# Designing a minibinder against a response regulator

How can a small helical protein grip a surface that mixes oily side chains, charged groups and loop backbone? Nonpolar groups gain from burial, while polar groups need new partners when they give up water. This is the problem posed by a site on a response regulator from an Elusimicrobiota bacterium.

Target sequence, possibly one domain of the protein: MSGTVLIVEDDPSIREMMQEALAAQGHSAMVAASGEEALTLLEIRPVDLVIMDLRMPGMNGVETAIAMKHRWPHRPIILCTVCEEWRVREHIGRSIQAYLPKPFTFHQLKDTVETTLAGVP

Starting binder, 70 residues: MKTEKRLKQLKIFAKAYIKARRFLRENGKDPSKADELYDKFLPELMELEDAGEREKFSKLFLKHVKKLVK

Co-folded model of the target and the binder:
Amino acid sequence: MSGTVLIVEDDPSIREMMQEALAAQGHSAMVAASGEEALTLLEIRPVDLVIMDLRMPGMNGVETAIAMKHRWPHRPIILCTVCEEWRVREHIGRSIQAYLPKPFTFHQLKDTVETTLAGVP
Amino acid sequence: MKTEKRLKQLKIFAKAYIKARRFLRENGKDPSKADELYDKFLPELMELEDAGEREKFSKLFLKHVKKLVK
């Protein structure tokens, strides 16, 4: 079972690492370097899941997630951030469906992605 | 700051991971073997406080990856 995952991450090394790991786990991985780029990409390409960095230049990850939910209300979003979960907990269950801490193990990445995909109706 | 430390750690290890996968591919090995070693070493990396020690750890990780090629 594979899904198409959009990775929204401004650091090129972290972006590439996540892309490689998700591909190894059997998913198709697409990338965007900013919230703005991610929104543009979603207008023309369907994805099953978004992994969103919080700390980005321009639109931050929460702002981006809110904008995405307005346009695509059923697309799940994982917030992947160095910030502690309690700082973003108010967004979980609203614009954000799951939290993934940075740094993460690839086991954590796999479990979070698969659990979130399984929750999609 | 703990947040900035975590980000710096991730960037360092992401670069090492990318090198590890490239090395394995270039030598005809399954690049996903680097993923298993990454998960094994990540907890130890998270315990290091000094940037120099993190660089040494990243080199040790890559040394273990090279052993997979024989």

All structures and outcomes here are computer predictions, and real binding may differ. Each candidate is made from the current lead, initially the starting binder, and compared with it. Edits always name binder residues, and target residues are marked as such.

## Candidate 1: T3->E + I18->L

Problem: In binder helix 1, T3 rests on target V82 and I18 lies against target S13 and E16. What do T3->E + I18->L do?

Solution: The modelled interface improves, and this becomes the current lead. E3 keeps target V82 and adds a salt bridge to target R55, while L18 has the same partners as before. The new charge pair is a plausible cause, although neither edit is tested alone.

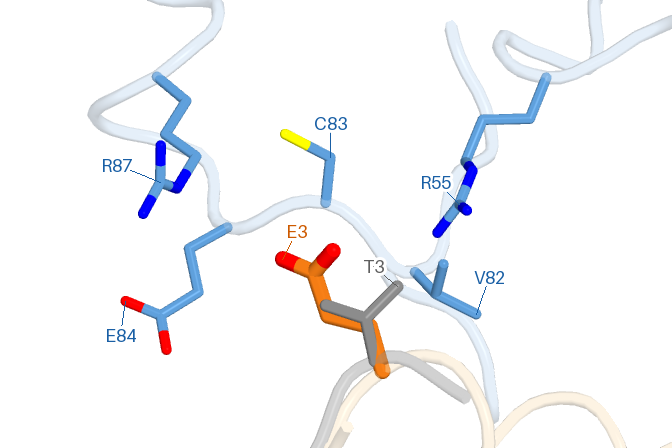
T3->E beside target R55, V82 and R87, with the old side chain gray, the new one orange and target residues blue. Each close-up shows one of several predicted models, with close polar atoms joined by dashes; the text follows the consensus of the predictions, so the two can differ.

## Candidate 2: L10->F + D35->N

Problem: L10 in helix 1 sits among target I14, M17, K102 and P103, and D35 in helix 2 touches target F106. How does L10->F + D35->N fare?

Solution: It scores above the current lead and replaces it. F10 additionally reaches target F104, N35 stays on target F106, and binder Y38 picks up target T105. The ring may fill the nonpolar patch better, or a neutral amide may suit a phenylalanine neighbor better than an acid does.

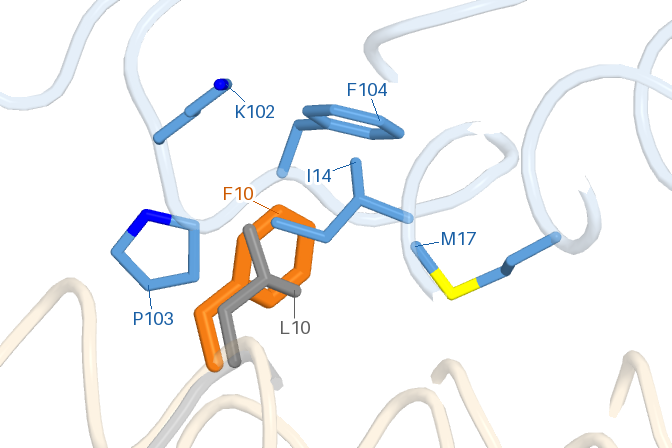
L10->F among target I14, M17, K102, P103 and F104.

## Candidate 3: E47->K

Problem: E47 in helix 2 makes no lasting contact with the target. Does reversing its charge with E47->K matter?

Solution: The score is about level, so the current lead stays. K47 finds no partner either, which probably explains the indifference.

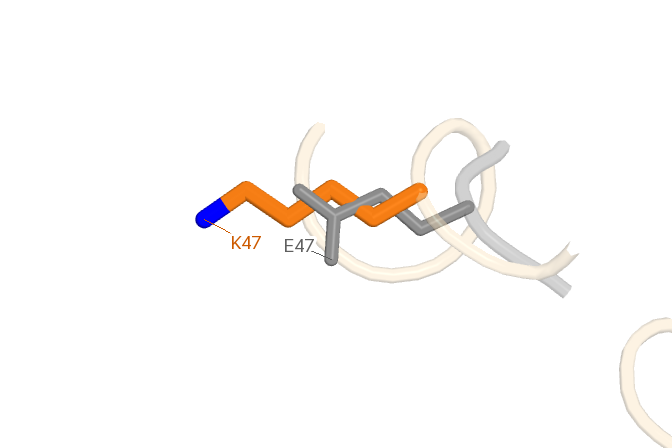
E47->K, with no target residue near enough to draw.

## Candidate 4: D39->Y

Problem: D39 in helix 2 lies against target T105 and F106 and hydrogen-bonds to the backbone of target F106 and H107. What follows from D39->Y?

Solution: The modelled interface deteriorates sharply. Y39 only grazes target F106 and H107, and binder L42 loses target F104 and T105. Despite small gains elsewhere, a bulky ring apparently cannot replace a compact carboxylate suited to accepting backbone hydrogen bonds.

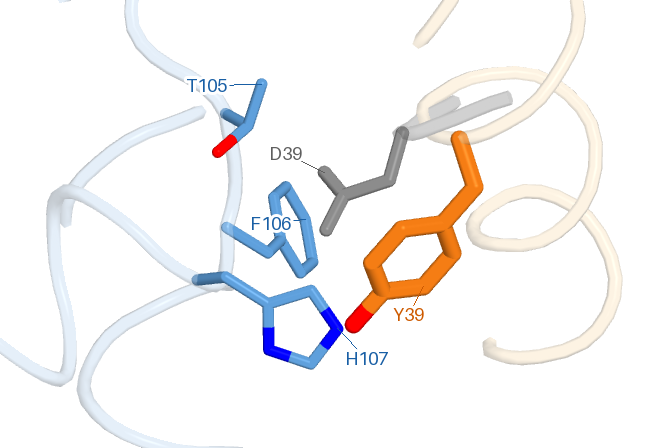
D39->Y next to target T105, F106 and H107.

## Candidate 5: R6->K

Problem: In the current lead, R6 of helix 1 forms a salt bridge with target E84 and leans on target P103. What changes with R6->K?

Solution: The prediction hardly moves, and R6 is kept. Lysine preserves both interactions, suggesting that either long, positive side chain can serve.

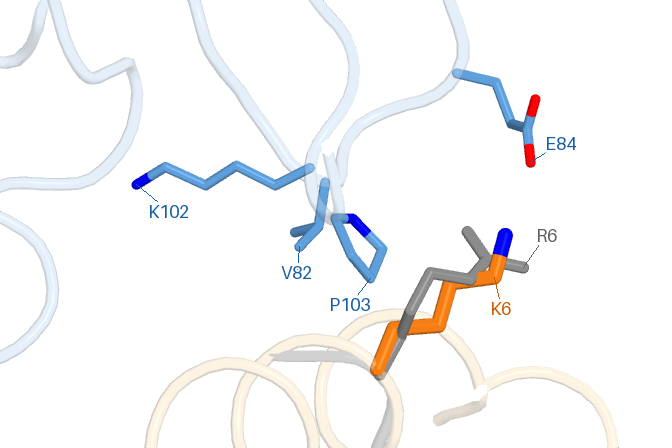
R6->K near target E84 and P103.

## Candidate 6: F10->L + Y38->Q

Problem: F10 touches target I14, M17 and K102 through F104. Y38 in helix 2 contacts target M17, T105 and F106 and hydrogen-bonds to the target F104 backbone. Where does F10->L + Y38->Q land?

Solution: It scores below the current lead. L10 loses target M17 and F104. Q38 still bonds to the backbone but also leaves target M17, and binder D39 packs less well. Removing both rings probably leaves that methionine poorly covered, though their shares cannot be separated here.

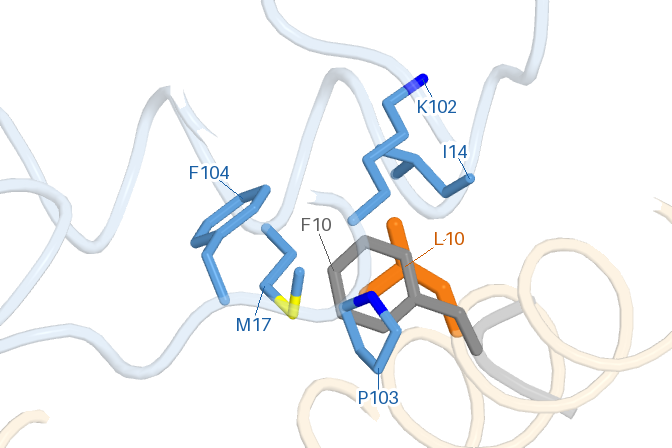
F10->L among target I14, M17, K102, P103 and F104.

## Candidate 7: L18->Y + D39->E

Problem: L18 rests on target S13 and E16, while D39 bonds to the backbone of target F106 and H107. What is the effect of L18->Y + D39->E?

Solution: This is expected to be a much weaker binder. Y18 loses target S13, E39 loses the bond to target H107, and binder Y38 and L42 each give up some packing. Glutamate may be too long for the loop's geometry, but the tyrosine could also be responsible.

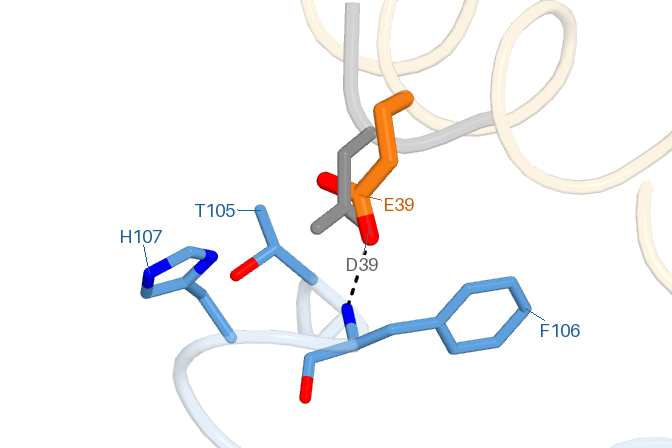
D39->E beside target T105, F106 and H107.

## Candidate 8: E3->Q + R6->F

Problem: E3 now pairs with target R55 and R87 and touches target V82, while R6 pairs with target E84. How does the binder respond to E3->Q + R6->F?

Solution: The modelled interface deteriorates. Q3 retains only target V82, and F6 has no stable partner. Losing the salt bridges is the likely cost, with neither edit singled out.

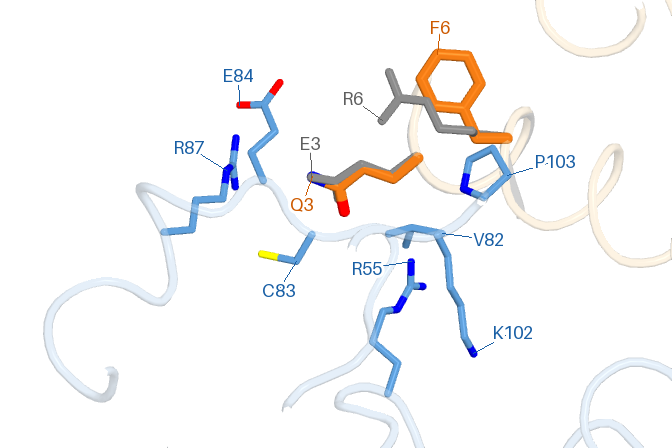
E3->Q + R6->F near target R55, V82, E84, R87 and P103.

## Candidate 9: Y38->W

Problem: Y38 spans target M17, T105 and F106 while bonding to the target F104 backbone. What happens with the larger ring of Y38->W?

Solution: The candidate scores below the current lead. W38 keeps the hydrogen bond and target M17 and F106, but loses target T105. Shape seems to matter here beyond simply being aromatic.

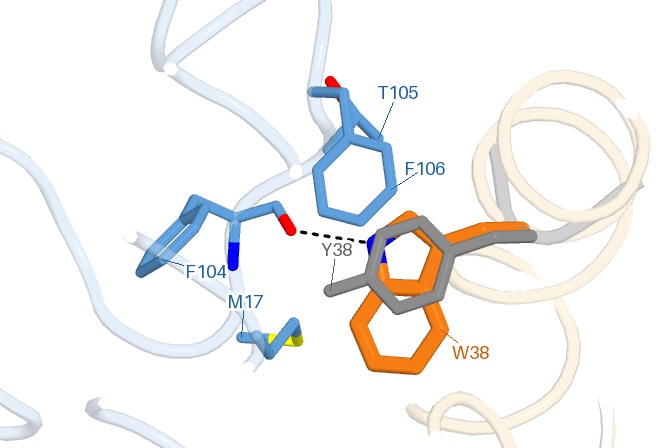
Y38->W with target M17, F104, T105 and F106.

## Candidate 10: R6->E + Y17->E

Problem: R6 engages target E84 and P103, and Y17 in helix 1 lies on target M17 and F106. What comes of R6->E + Y17->E?

Solution: A much weaker binder is predicted. E6 loses the salt bridge and merely brushes target K102 and P103. E17 keeps the tyrosine's neighbors, while binder Y38 and L42 lose packing. Repulsion from target E84 and a charge placed on a nonpolar patch could both contribute.

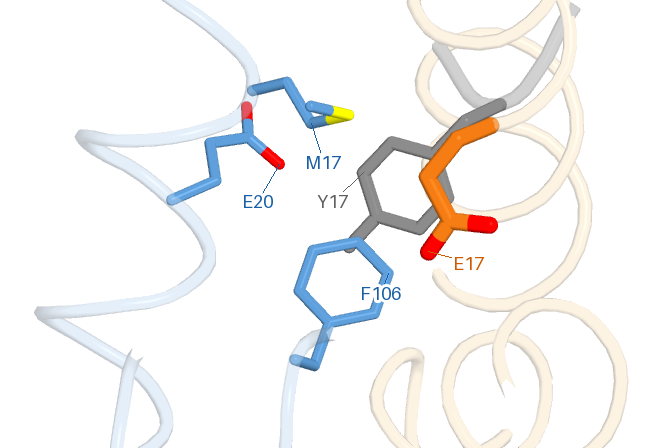
Y17->E near target M17, E20 and F106.

## Candidate 11: Y38->Q

Problem: Y38 offers a ring to target M17, T105 and F106 and a hydrogen bond to the target F104 backbone. What does Y38->Q do alone?

Solution: The modelled interface deteriorates. Q38 bonds to the backbone of target F104 and F106 but leaves target M17, and binder D39 stops packing on target T105 and F106. Added hydrogen bonding apparently cannot replace tyrosine's fit. This edit could account for the decline of candidate 6, leaving the role of F10->L uncertain.

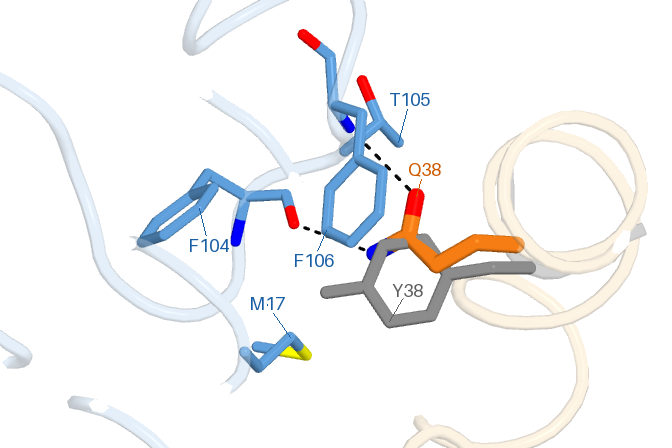
Y38->Q with target M17, F104, T105 and F106.

## Candidate 12: R6->A + L18->T

Problem: R6 reaches target E84 and P103, and L18 covers target S13 and E16. How do the shorter side chains of R6->A + L18->T perform?

Solution: They score far below the current lead. A6 has no steady contact, and T18 only skims its partners, although binder K15 settles on target S13. Both replacements probably lack reach, and either could dominate the loss.

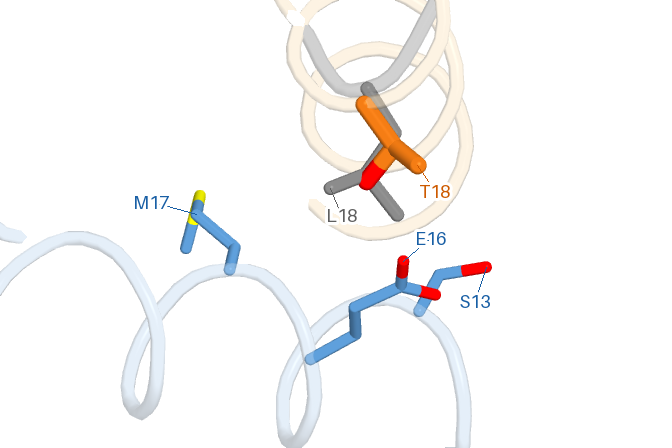
L18->T opposite target S13, E16 and M17.

## Candidate 13: S58->L

Problem: S58 lies in helix 3, without any steady target contact. What should we expect from S58->L?

Solution: The candidate is expected to be a stronger binder and becomes the current lead. L58 has no steady target contact either, so the contacts do not explain the gain. Leucine favors helices more than serine does and might stabilize the binder's fold.

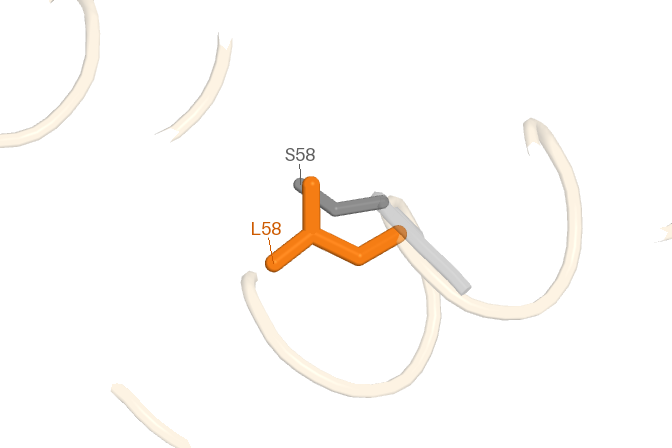
S58->L, with no target residue close enough to show.

## Candidate 14: L42->S

Problem: L42 in helix 2 nestles against target P103, F104 and T105. What does a small polar group do there in L42->S?

Solution: The modelled interface deteriorates greatly. S42 scarcely reaches target T105 and loses the rest. Binder K11 gains a salt bridge to target D11, but this does not compensate. Leucine's nonpolar bulk probably seals this stretch of the loop.

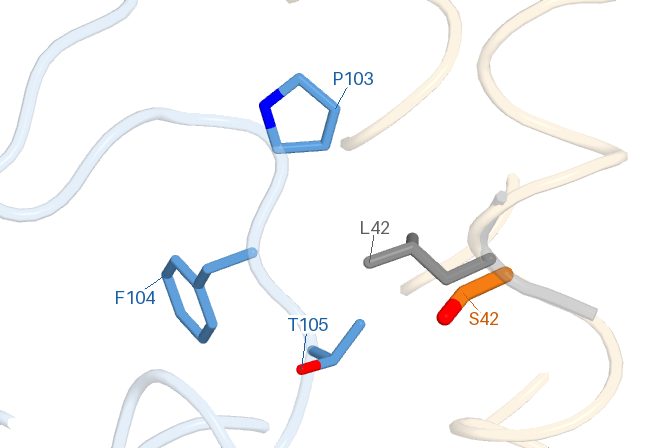
L42->S facing target P103, F104 and T105.

## Candidate 15: S32->N

Problem: S32 in helix 2 lightly brushes target A24. Does S32->N make a difference?

Solution: The score is essentially unchanged, and the current lead stays. N32 makes the same marginal contact, so this rim position seems to contribute little.

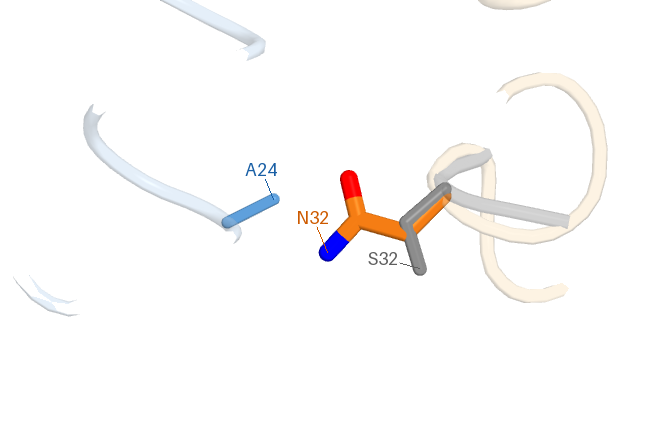
S32->N near target A24.

## Candidate 16: F10->I + K15->L

Problem: F10 sits among target I14, M17 and K102 through F104, while K15 in helix 1 just grazes target S13. What results from F10->I + K15->L?

Solution: The pair scores far below the current lead. L15 packs against target S13, but I10 loses target M17 and F104, and binder Y38 loses its backbone bond and target T105. Isoleucine, like leucine, may underfill this space, although K15->L could share the blame.

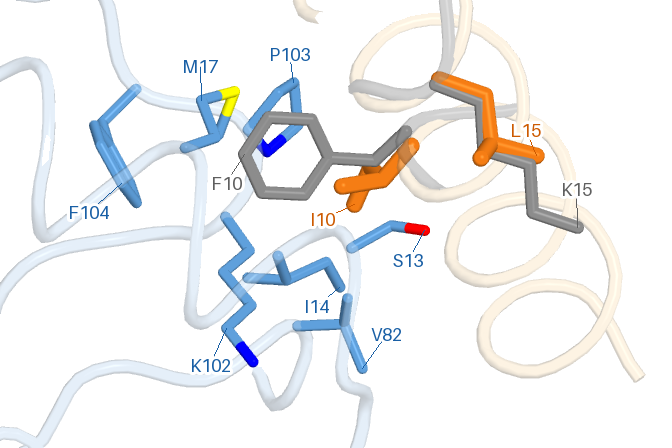
F10->I + K15->L near target S13, I14, M17, P103 and F104.

## Candidate 17: S32->N + M46->V

Problem: S32 is at the edge of target A24, and M46 in helix 2 rests on target P103. How does S32->N + M46->V compare?

Solution: The modelled interface holds about steady, and neither edit is kept. Both new residues retain the old contacts, and binder P43 gains target T105. A smaller nonpolar group appears sufficient at position 46.

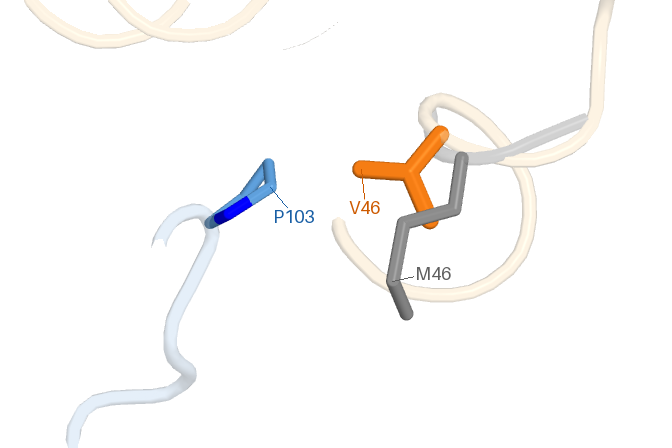
M46->V against target P103.

## Candidate 18: E4->G + L42->R

Problem: In the current lead, E4 of helix 1 only skims target R55, and L42 lies along target P103, F104 and T105. What do E4->G + L42->R bring?

Solution: The expected result is a far weaker binder. G4 has no stable contact, R42 loses target T105, and binder Y38 loses its backbone bond and target M17 and T105. Arginine may disturb the packing along the loop, while glycine may loosen helix 1.

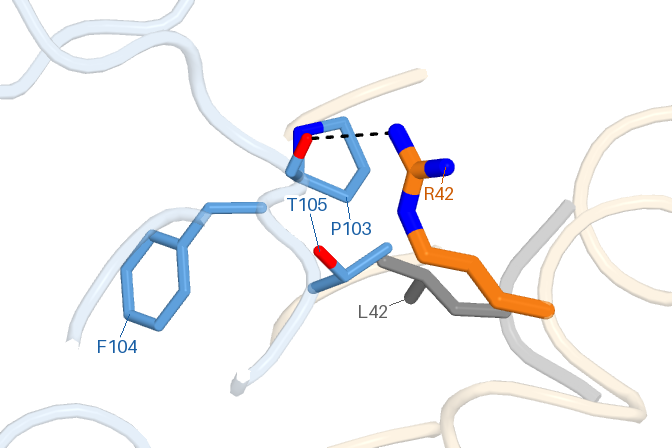
L42->R beside target P103, F104 and T105.

## The resulting design

Candidate 13 is the best overall, carrying T3->E + L10->F + I18->L + D35->N + S58->L. It scores far above the start, and its interface is predicted with confidence.

Final binder: MKEEKRLKQFKIFAKAYLKARRFLRENGKDPSKANELYDKFLPELMELEDAGEREKFLKLFLKHVKKLVK

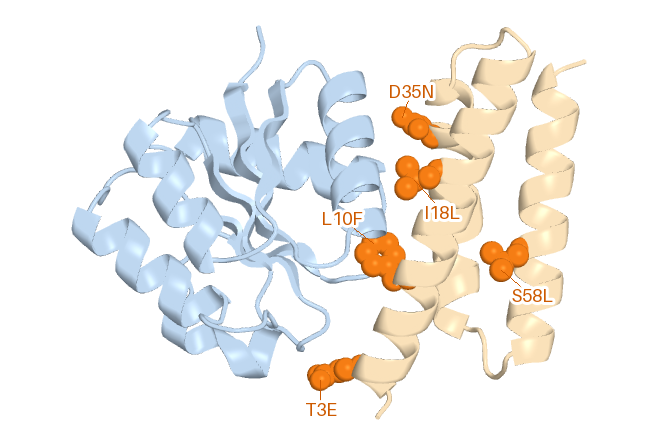
The final complex, with the target pale blue, the binder pale orange and side chains that differ from the start as orange spheres.

## What this target wants

The predictions favor a close fit along the target loop from P103 to H107, and the clearest evidence comes from single edits in binder helix 2. Position 39 favors a short aspartate that bonds to the backbone. Position 38 favors tyrosine, which combines packing with a hydrogen bond, and position 42 favors nonpolar leucine.

In binder helix 1, the evidence comes mostly from paired edits and is less certain. It favors F10 and Y17 around target M17, L18 against target S13 and E16, and an acid at position 3 facing target R55 and R87. Arginine or lysine suits position 6, although its salt bridge to target E84 is absent from the final model.

Binder positions 32, 46 and 47 tolerate the changes tried, and L58 is favored without a steady target contact. The predictions argue against a bulky ring at 39, glutamine or tryptophan at 38, and serine at 42. More tentatively, they discourage charges on the nonpolar patch, shorter side chains at 10 and 18, and removing the charges at 3 and 6.